Side-chain substitutions in a nanobody against a bacterial manganese transport regulator

The target, a bacterial manganese transport regulator: MRSRNQEDYLRAIYCLYEEKKTGVKSSDISKYLEVSRASVSEMLKKLSGKQLVICEPYSLVILTKKGYDESLELTYKHRIIEVFLEDVLKCPDDTIHEEAHALEHAFSLDAVKRLEKLLKNPVICPDGKHIPKFK

The starting nanobody (VHH): DVQLVESGGGLVQAGGSLRLSCAASGFTFSDSIMYWGRQAPGKGREWVSFITPDGGLTAYASSVKGRFTISRDNAKNTLYLQMNNLKPEDTALYYCAKEQLGSDAATHSWGQGTQVTVSS

Predicted starting complex, target first:
């Protein structure tokens, strides 16, 4: 069972790079996730030990290929599930992100791919962000 | 063997543009995160940009954001760096890499580089 905290960090790093297009610092992650700098430092050591990130000098955090692949999968699942929650279940806008986060670990990748087809291959999630292609 | 061959460098006046290319072979280019780095005289190596295998994420050093654009053509196994509004401080040897620049644990595959010189 993967830790939700680890997955939160991977998806946050992905989203920060998607939005900022500059180097992502540990302080950016701290602000994005609303967690302490100490918590970020501890988790980045764990992610680095799992070869999911590389921490460069000056506190830059860079995804490895393994880290990118995992964050891509998480982001794909999250955004497909958001479309499902909005378009099918009609969930209130302010609950969609948290519900999708909770559900993304319950759905297998195969189930999400089937859901994507059921939803007629959406391209944009409710927040207006692109749904990454995942193969 | 991994091979990375950079080209497109040269002498250009400040405000000018250059497009760098990196021809890759010896590995599955389309599955790799690719990087541009540079090394100015008397300085250490500096990260410039990266692009993910599918081009879904790109990022830049703050000093070049808005002026440089990284791209890739997976069908041609080629990485690109479009450099606009060049400044004298961009003068450096530019090289591409298959793995993260500056990783302490990784064996880096680097090209030999292409020189960019920006005159004031």
């Amino acid at each position: 069972m993967r830790s939700r905290n680890q997955e939160d960090y991977l998806r946050a790093i992905y989203c920060l790079y998607e939005e900022k297009k500059t180097g992502v610092k540990s302080s950016d992650i701290s602000k994005y996730l609303e967690v302490s700098r100490a918590s970020v430092s501890e988790m980045l050591k764990k992610l680095s030990g799992k070869q999911l990130v590389i921490c460069e000098p000056y506190s830059l955090v860079i995804l490895t290929k393994k880290g990118y692949d995992e964050s891509l999968e998480l982001t794909y699942k999250h955004r497909i599930i958001e479309v499902f929650l909005e378009d099918v279940l009609k969930c209130p806008d302010d609950t969609i992100h948290e519900e999708a986060h909770a559900l993304e670990h319950a759905f297998s990748l195969d189930a999400v791919k089937r859901l994507e087809k059921l939803l007629k291959n959406p391209v944009i999630c409710p927040d207006g962000k692109h749904i990454p292609k995942f193969k | 063997d991994v091979q990375l061959v950079e080209s497109g460098g040269g002498l250009v006046q400040a405000g000018g543009s250059l497009r760098l290319s990196c021809a890759a072979s010896g590995f599955t280019f389309s599955d790799s995160i690719m990087y541009w780095g540079r090394q100015a005289p008397g300085k250490g190596r500096e990260w410039v940009s990266f692009i993910t295998p599918d081009g879904g994420l790109t990022a830049y050093a703050s000093s070049v954001k808005g002026r440089f654009t990284i791209s890739r053509d997976n069908a041609k196994n080629t990485l690109y760096l479009q450099m606009n509004n060049l400044k004298p401080e961009d003068t450096a040897l530019y090289y591409c890499a298959k793995e993260q620049l500056g990783s302490d644990a990784a064996t880096h595959s680097w090209g030999q580089g292409t020189q960019v010189t920006v005159s004031s």

Numbering runs sequentially along each chain and follows no antibody scheme. The site spans helical residues of the target (Tyr14, Tyr17, Glu18, Lys65, Tyr68), strand residues (Ile54, Leu60, Ile62, Leu63) and loop residues (Lys21 to Gly23, Gln51, Thr64). At the start, the binder's CDR2 lies against target Tyr17 and Tyr68, while its framework meets the stretch from Lys20 to Gly23. All structures and binding effects here are computed predictions, and experiments might show something different. Each variant is made from the baseline, the best design up to that point.

The first variant changes binder Leu57 to Trp. This CDR2 leucine rests against target Tyr14, Tyr17, Glu18 and Tyr68. Predicted binding is far weaker, and the starting design remains the baseline. The variant cannot be placed reliably on the target, so its contacts are unknown. The double ring of tryptophan is probably too large for the space among the tyrosines.

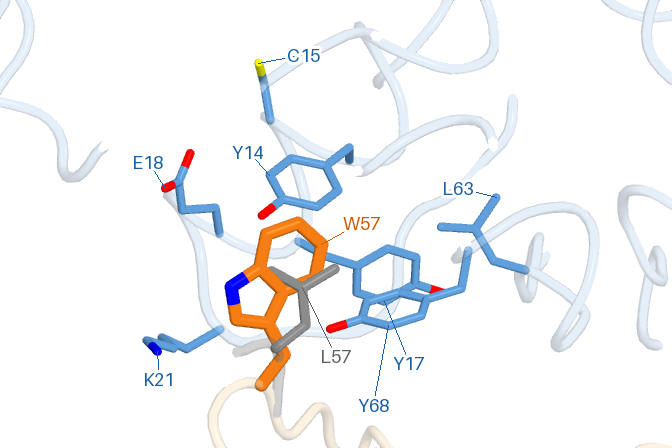
Leu57 to Trp, with the old side chain in gray, the new one in orange and target residues, including Tyr14, Tyr17, Glu18 and Tyr68, in blue. In every panel, a dashed line is a polar contact in that particular model; a bond that most other predictions lack is treated as absent in the text.

Next, binder Leu57 to Phe is paired with His108 to Leu. Leu57 sits in the tyrosine cluster, while His108, in CDR3, has no steady partner. This variant is a better predicted binder, and both substitutions enter the baseline. Phe57 keeps the leucine's neighbors, and Leu108 meets target Ile54. Elsewhere, binder Tyr35 hydrogen-bonds to the target Leu63 backbone, Trp47 reaches target Ile62 and Leu101 reaches target Gln51, while binder Thr52 and Asp54 each give up some contact with Tyr68. A new hydrophobic contact on the strand is a plausible cause, though this variant cannot separate the two substitutions.

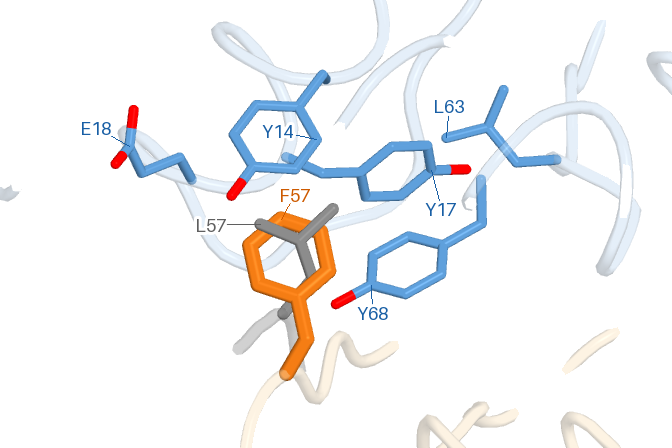
Leu57 to Phe, among target Tyr14, Tyr17, Glu18, Leu63 and Tyr68.

In CDR1, Tyr35 to Trp replaces the residue that now lies on target Ile62 and hydrogen-bonds to the Leu63 backbone. Computed binding goes down sharply, so Tyr35 stays. The tryptophan touches target Leu60 and Ile62 but lacks the hydrogen bond. Binder Asp31 gains target Lys65, yet Trp47 loses target Gly23 and Ile62, and Ala59 loses target Tyr17. The larger ring seems to sacrifice a polar anchor and disturb the packing around it.

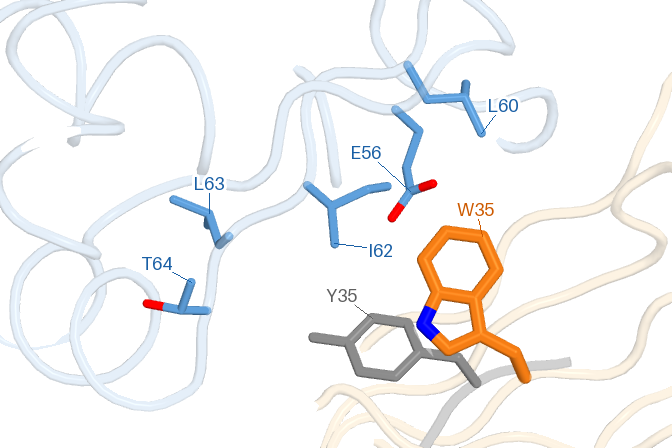
Tyr35 to Trp, beside target Leu60, Ile62 and Leu63.

Ile33 to Tyr, also in CDR1, alters a side chain that leans on target Lys65 and Tyr68 in the baseline. The substitution is predicted to destabilize the complex greatly and is dropped. No dependable bound structure emerges. A long, rigid aromatic group may not fit where the compact isoleucine meets the helix.

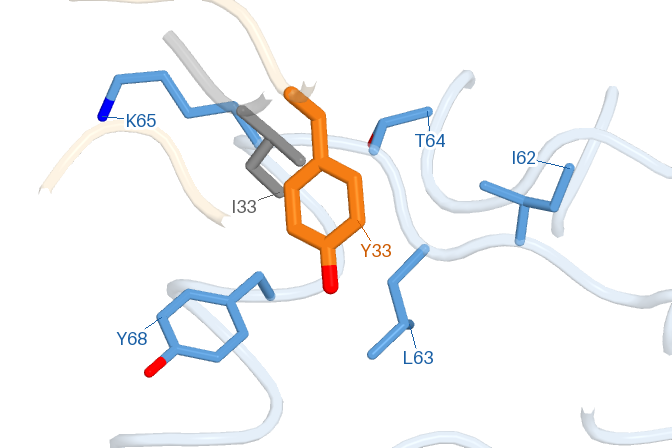
Ile33 to Tyr, near target Thr64, Lys65 and Tyr68.

Ala59 to Ser adds a hydroxyl to a small CDR2 residue tucked against target Tyr17 and Lys21. The result is a poorer predicted binder, and alanine is retained. Ser59 keeps Tyr17 and forms a hydrogen bond to the target Thr22 backbone, but no longer rests on Lys21. The new bond probably fails to repay the lost packing and the cost of stripping water from the hydroxyl.

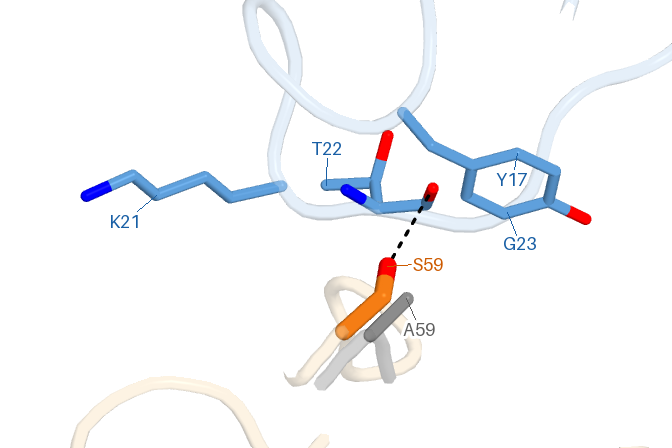
Ala59 to Ser, with target Tyr17, Lys21, Thr22 and Gly23.

The binder's Pro53, in CDR2, contacts target Lys65, and the next variant changes Pro53 to Ile. Predicted binding is weaker, leaving the baseline as it is. Isoleucine only grazes the lysine despite its greater size. Proline restricts the backbone, and it may hold this turn in a shape that suits the target helix.

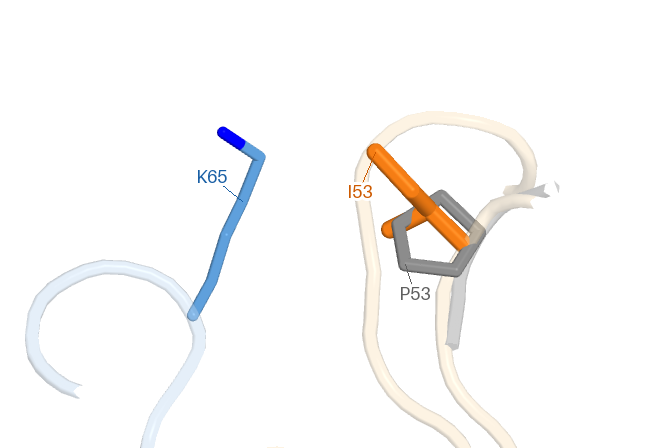
Pro53 to Ile, next to target Lys65.

Leu101 to Glu puts a charge in CDR3, where the leucine lies against target Gln51. Computed binding goes up, and Glu101 joins the baseline. The glutamate itself has no persistent target contact, and the backbone hydrogen bond to Gln51 passes from binder Gly102 to Asp104. The contacts do not clearly explain the gain. Possibly a side chain that is comfortable in water lets the loop settle more favorably.

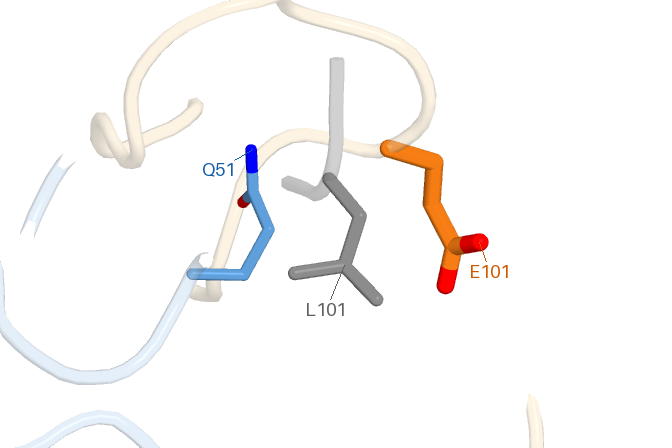
Leu101 to Glu, with target Gln51.

Phe50 to Asn exchanges a CDR2 ring that presses on target Tyr17 for a short amide. This is predicted to weaken binding severely, and Phe50 is kept. Asn50 leaves Tyr17 and merely brushes target Ile62, while binder Ala59 loses target Lys21. The small polar group likely leaves a gap where the ring covered nonpolar surface.

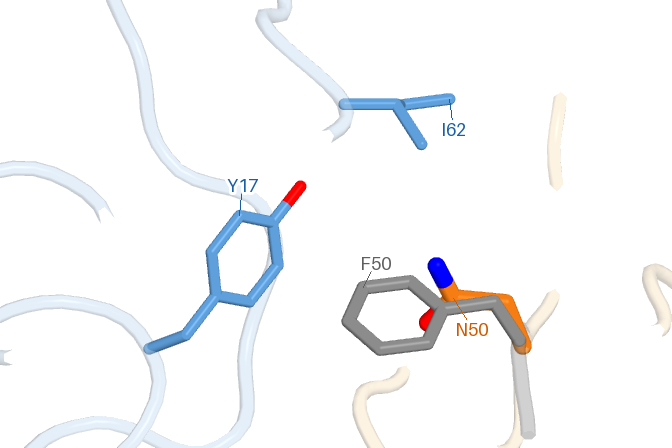
Phe50 to Asn, with target Tyr17 and Ile62.

Two CDR3 substitutions come together, Ser103 to Asn and Ala106 to Val. The serine just skims target Gln51, and the alanine sits on target Gln51 and Ile54. The pair is predicted to destabilize the complex, and neither is carried forward. Asn103 remains marginal, while Val106 extends to target Thr64. The binder's Gly102 backbone regains its hydrogen bond to Gln51, but Ile33 loses target Tyr68. Added bulk may shift the binder on the site, although neither substitution can be blamed alone.

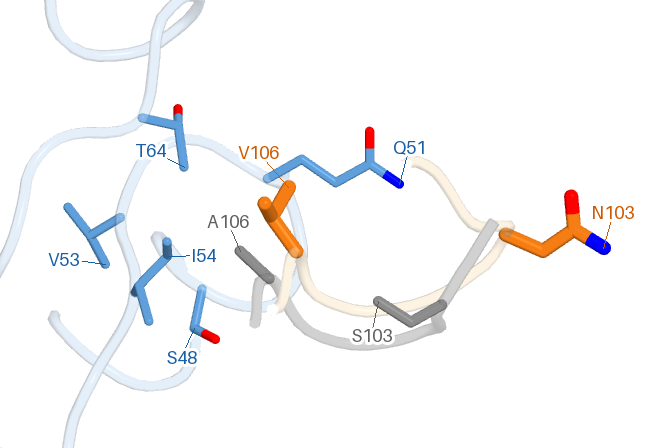
Ser103 to Asn and Ala106 to Val, near target Gln51, Ile54 and Thr64.

Another pair combines binder Ile33 to Pro with Phe57 to Tyr. Ile33 contacts target Lys65 and Tyr68, and Phe57 contacts target Tyr14, Tyr17, Glu18 and Tyr68. The variant is a much poorer predicted binder and is set aside. Its position on the target is too uncertain to assign contacts. Proline could distort the CDR1 backbone, the added hydroxyl could crowd the tyrosine cluster, or both could contribute.

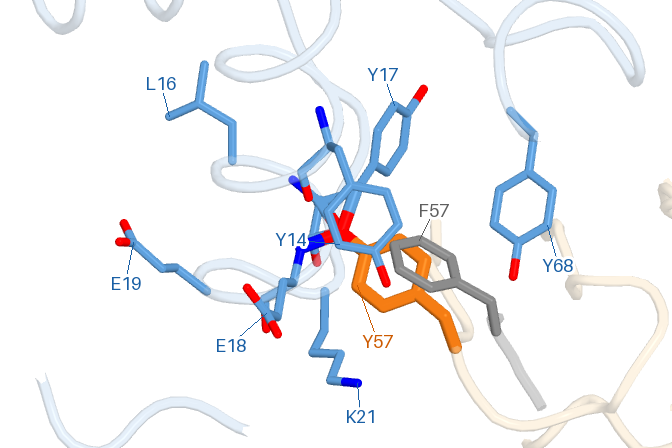
Phe57 to Tyr, among target Tyr14, Tyr17, Glu18 and Tyr68.

Thr52 to Lys changes a short CDR2 residue lying against target Tyr68. Computed binding falls steeply, so the threonine remains. There is no trustworthy arrangement of the complex to inspect. Lysine is probably too long for this spot, and its charge would be costly to bury.

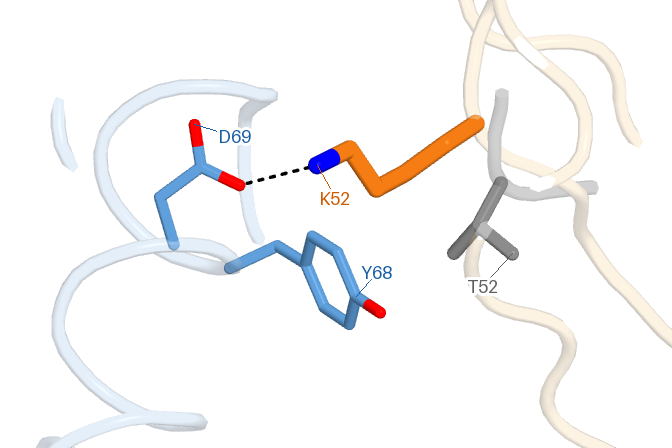
Thr52 to Lys, beside target Tyr68 and Asp69.

In CDR3, Leu108 to Ile swaps one isomer for another at the contact with target Ile54. Predicted binding is much weaker, and the baseline keeps leucine. Ile108 still touches Ile54, and binder Pro53 moves from target Lys65 to Tyr68. These small differences do not account for so large a loss. Branching next to the backbone may alter the fit or the loop's conformation.

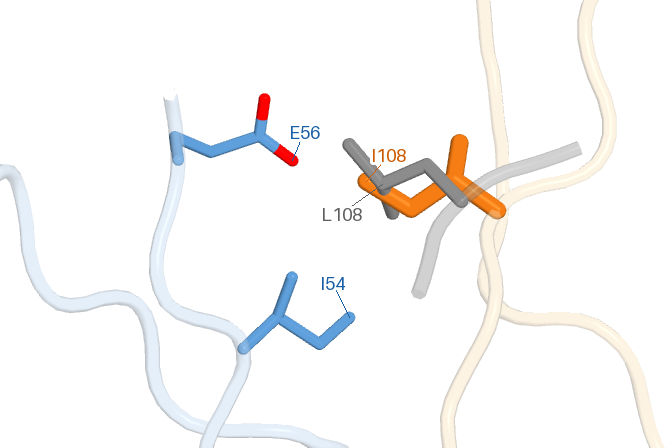
Leu108 to Ile, with target Ile54 and Glu56.

At the same position, Leu108 to Tyr offers target Ile54 an aromatic ring in place of its aliphatic partner. The substitution is predicted to weaken binding greatly and is not kept. The variant finds no convincing placement. Taken with the isoleucine result, this suggests that the position depends on shape as well as nonpolar surface.

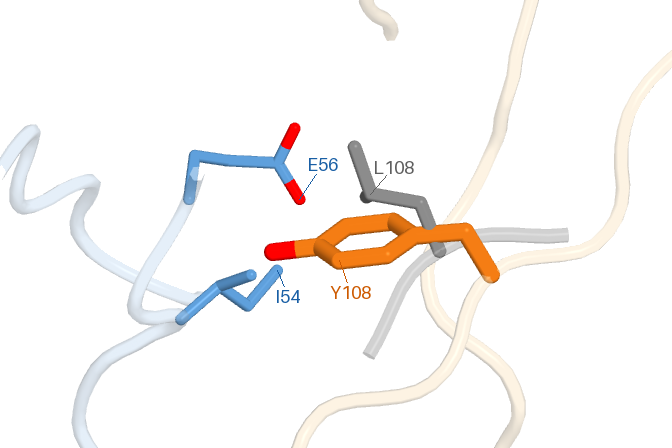
Leu108 to Tyr, with the variant laid onto the earlier design's pose near target Ile54 and Glu56.

The next variant returns binder Phe57 to Leu and changes Ser103 to Thr. Phe57 occupies the tyrosine cluster, and Ser103 lightly touches target Gln51. Predicted binding is essentially unchanged, and the baseline stands. Leu57 has the same partners as the phenylalanine, and the Thr103 backbone hydrogen-bonds to Gln51. Target Tyr68 also gains packing from binder Pro53 and a hydrogen bond from Asp54. Leucine and phenylalanine both appear acceptable at 57, unless the two substitutions offset each other.

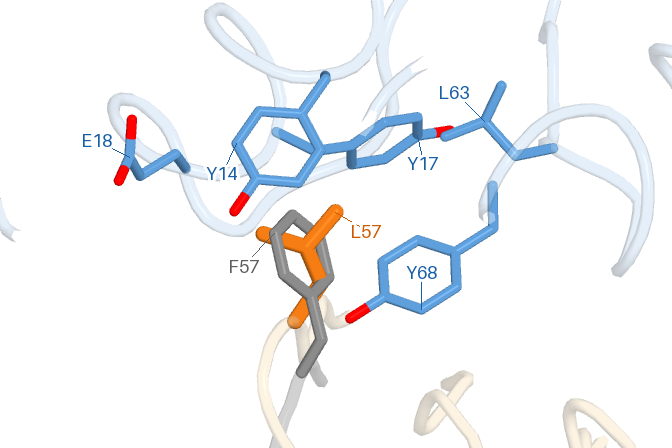
Phe57 to Leu, among target Tyr14, Tyr17, Glu18, Leu63 and Tyr68.

Leu108 to His restores the starting residue where the binder's leucine meets target Ile54. Computed binding goes down by a wide margin, and Leu108 stays. No bound geometry can be assigned with confidence. This variant isolates position 108 and suggests that leucine supplied much of the gain when it arrived with Phe57. Histidine, flat and more polar, is probably a poor match for Ile54.

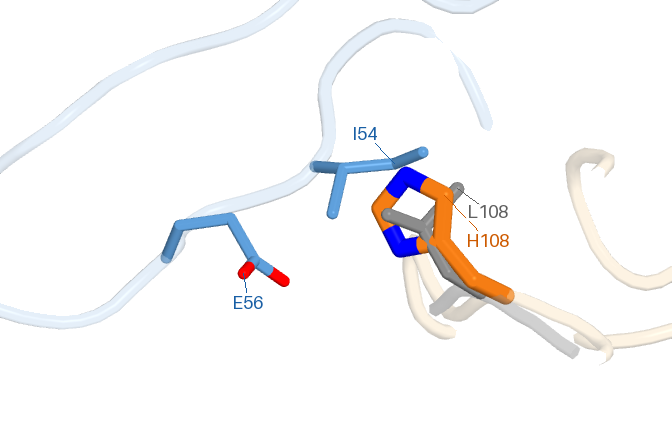
Leu108 to His, with the variant laid onto the earlier design's pose beside target Ile54 and Glu56.

Thr58 to Trp enlarges a CDR2 residue that makes only glancing contact with target Lys21. The change is predicted to stabilize the complex, and Trp58 becomes part of the baseline. The tryptophan also hardly touches Lys21, and no other contact changes, so the contacts leave the gain unexplained. An indirect effect on its binder neighbors, Phe57 and Ala59, is possible.

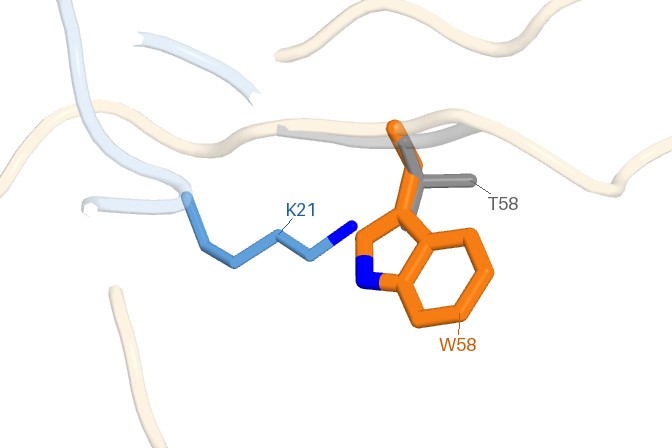
Thr58 to Trp, next to target Lys21.

Thr107 to Tyr enlarges a CDR3 residue that just reaches target Ile54. Computed binding stays about level, and the threonine is retained. Tyr107 has no lasting target contact. Binder Phe50 gains target Ile62 and Glu99 gains target Lys65, while Asp104 loses its hydrogen bond to target Gln51 and Ala106 loses Ile54. These shifts may roughly cancel.

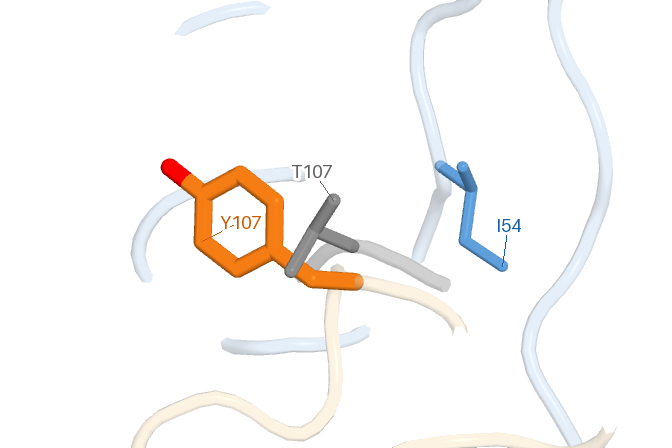
Thr107 to Tyr, with target Ile54.

The best design overall carries Leu57 to Phe, Thr58 to Trp, Leu101 to Glu and His108 to Leu. It is a far better predicted binder than the start, and its interface is modelled with confidence.

Its sequence: DVQLVESGGGLVQAGGSLRLSCAASGFTFSDSIMYWGRQAPGKGREWVSFITPDGGFWAYASSVKGRFTISRDNAKNTLYLQMNNLKPEDTALYYCAKEQEGSDAATLSWGQGTQVTVSS

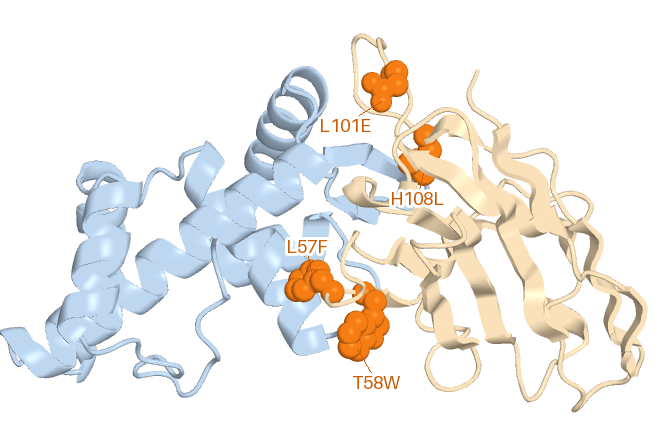
The whole final complex, with the target in pale blue, the binder in pale orange and the side chains that differ from the start as orange spheres.

Against the target's helices, the predictions favor closely fitted, mostly nonpolar side chains. Target Tyr17 is covered by binder Phe50, a small Ala59, and Phe or Leu at 57. Target Lys65 and Tyr68 are met by the compact group of binder Ile33, Thr52 and Pro53. On the strand, binder Tyr35 combines packing on Ile62 with a hydrogen bond to the Leu63 backbone. The framework also takes part: Trp47 lies on target Gly23, Leu60 and Ile62, and binder Tyr60 and Lys65 hydrogen-bond to the target backbone between Lys20 and Gly23.

In CDR3, the predictions favor leucine at 108 against target Ile54, well ahead of Ile, Tyr or His. The loop's backbone supplies hydrogen bonds to target Ser48 and Gln51, and binder Glu99 bonds to the backbone of target Lys65. Glu101 and Trp58 are favored too, despite little direct contact. The changes to avoid are larger side chains at 33, 35 and 52, tryptophan at 57, isoleucine in place of Pro53, and polar replacements at 50 and 59. In these models, added bulk or charge is best tolerated at the rim, while the center of the site calls for a close match in shape.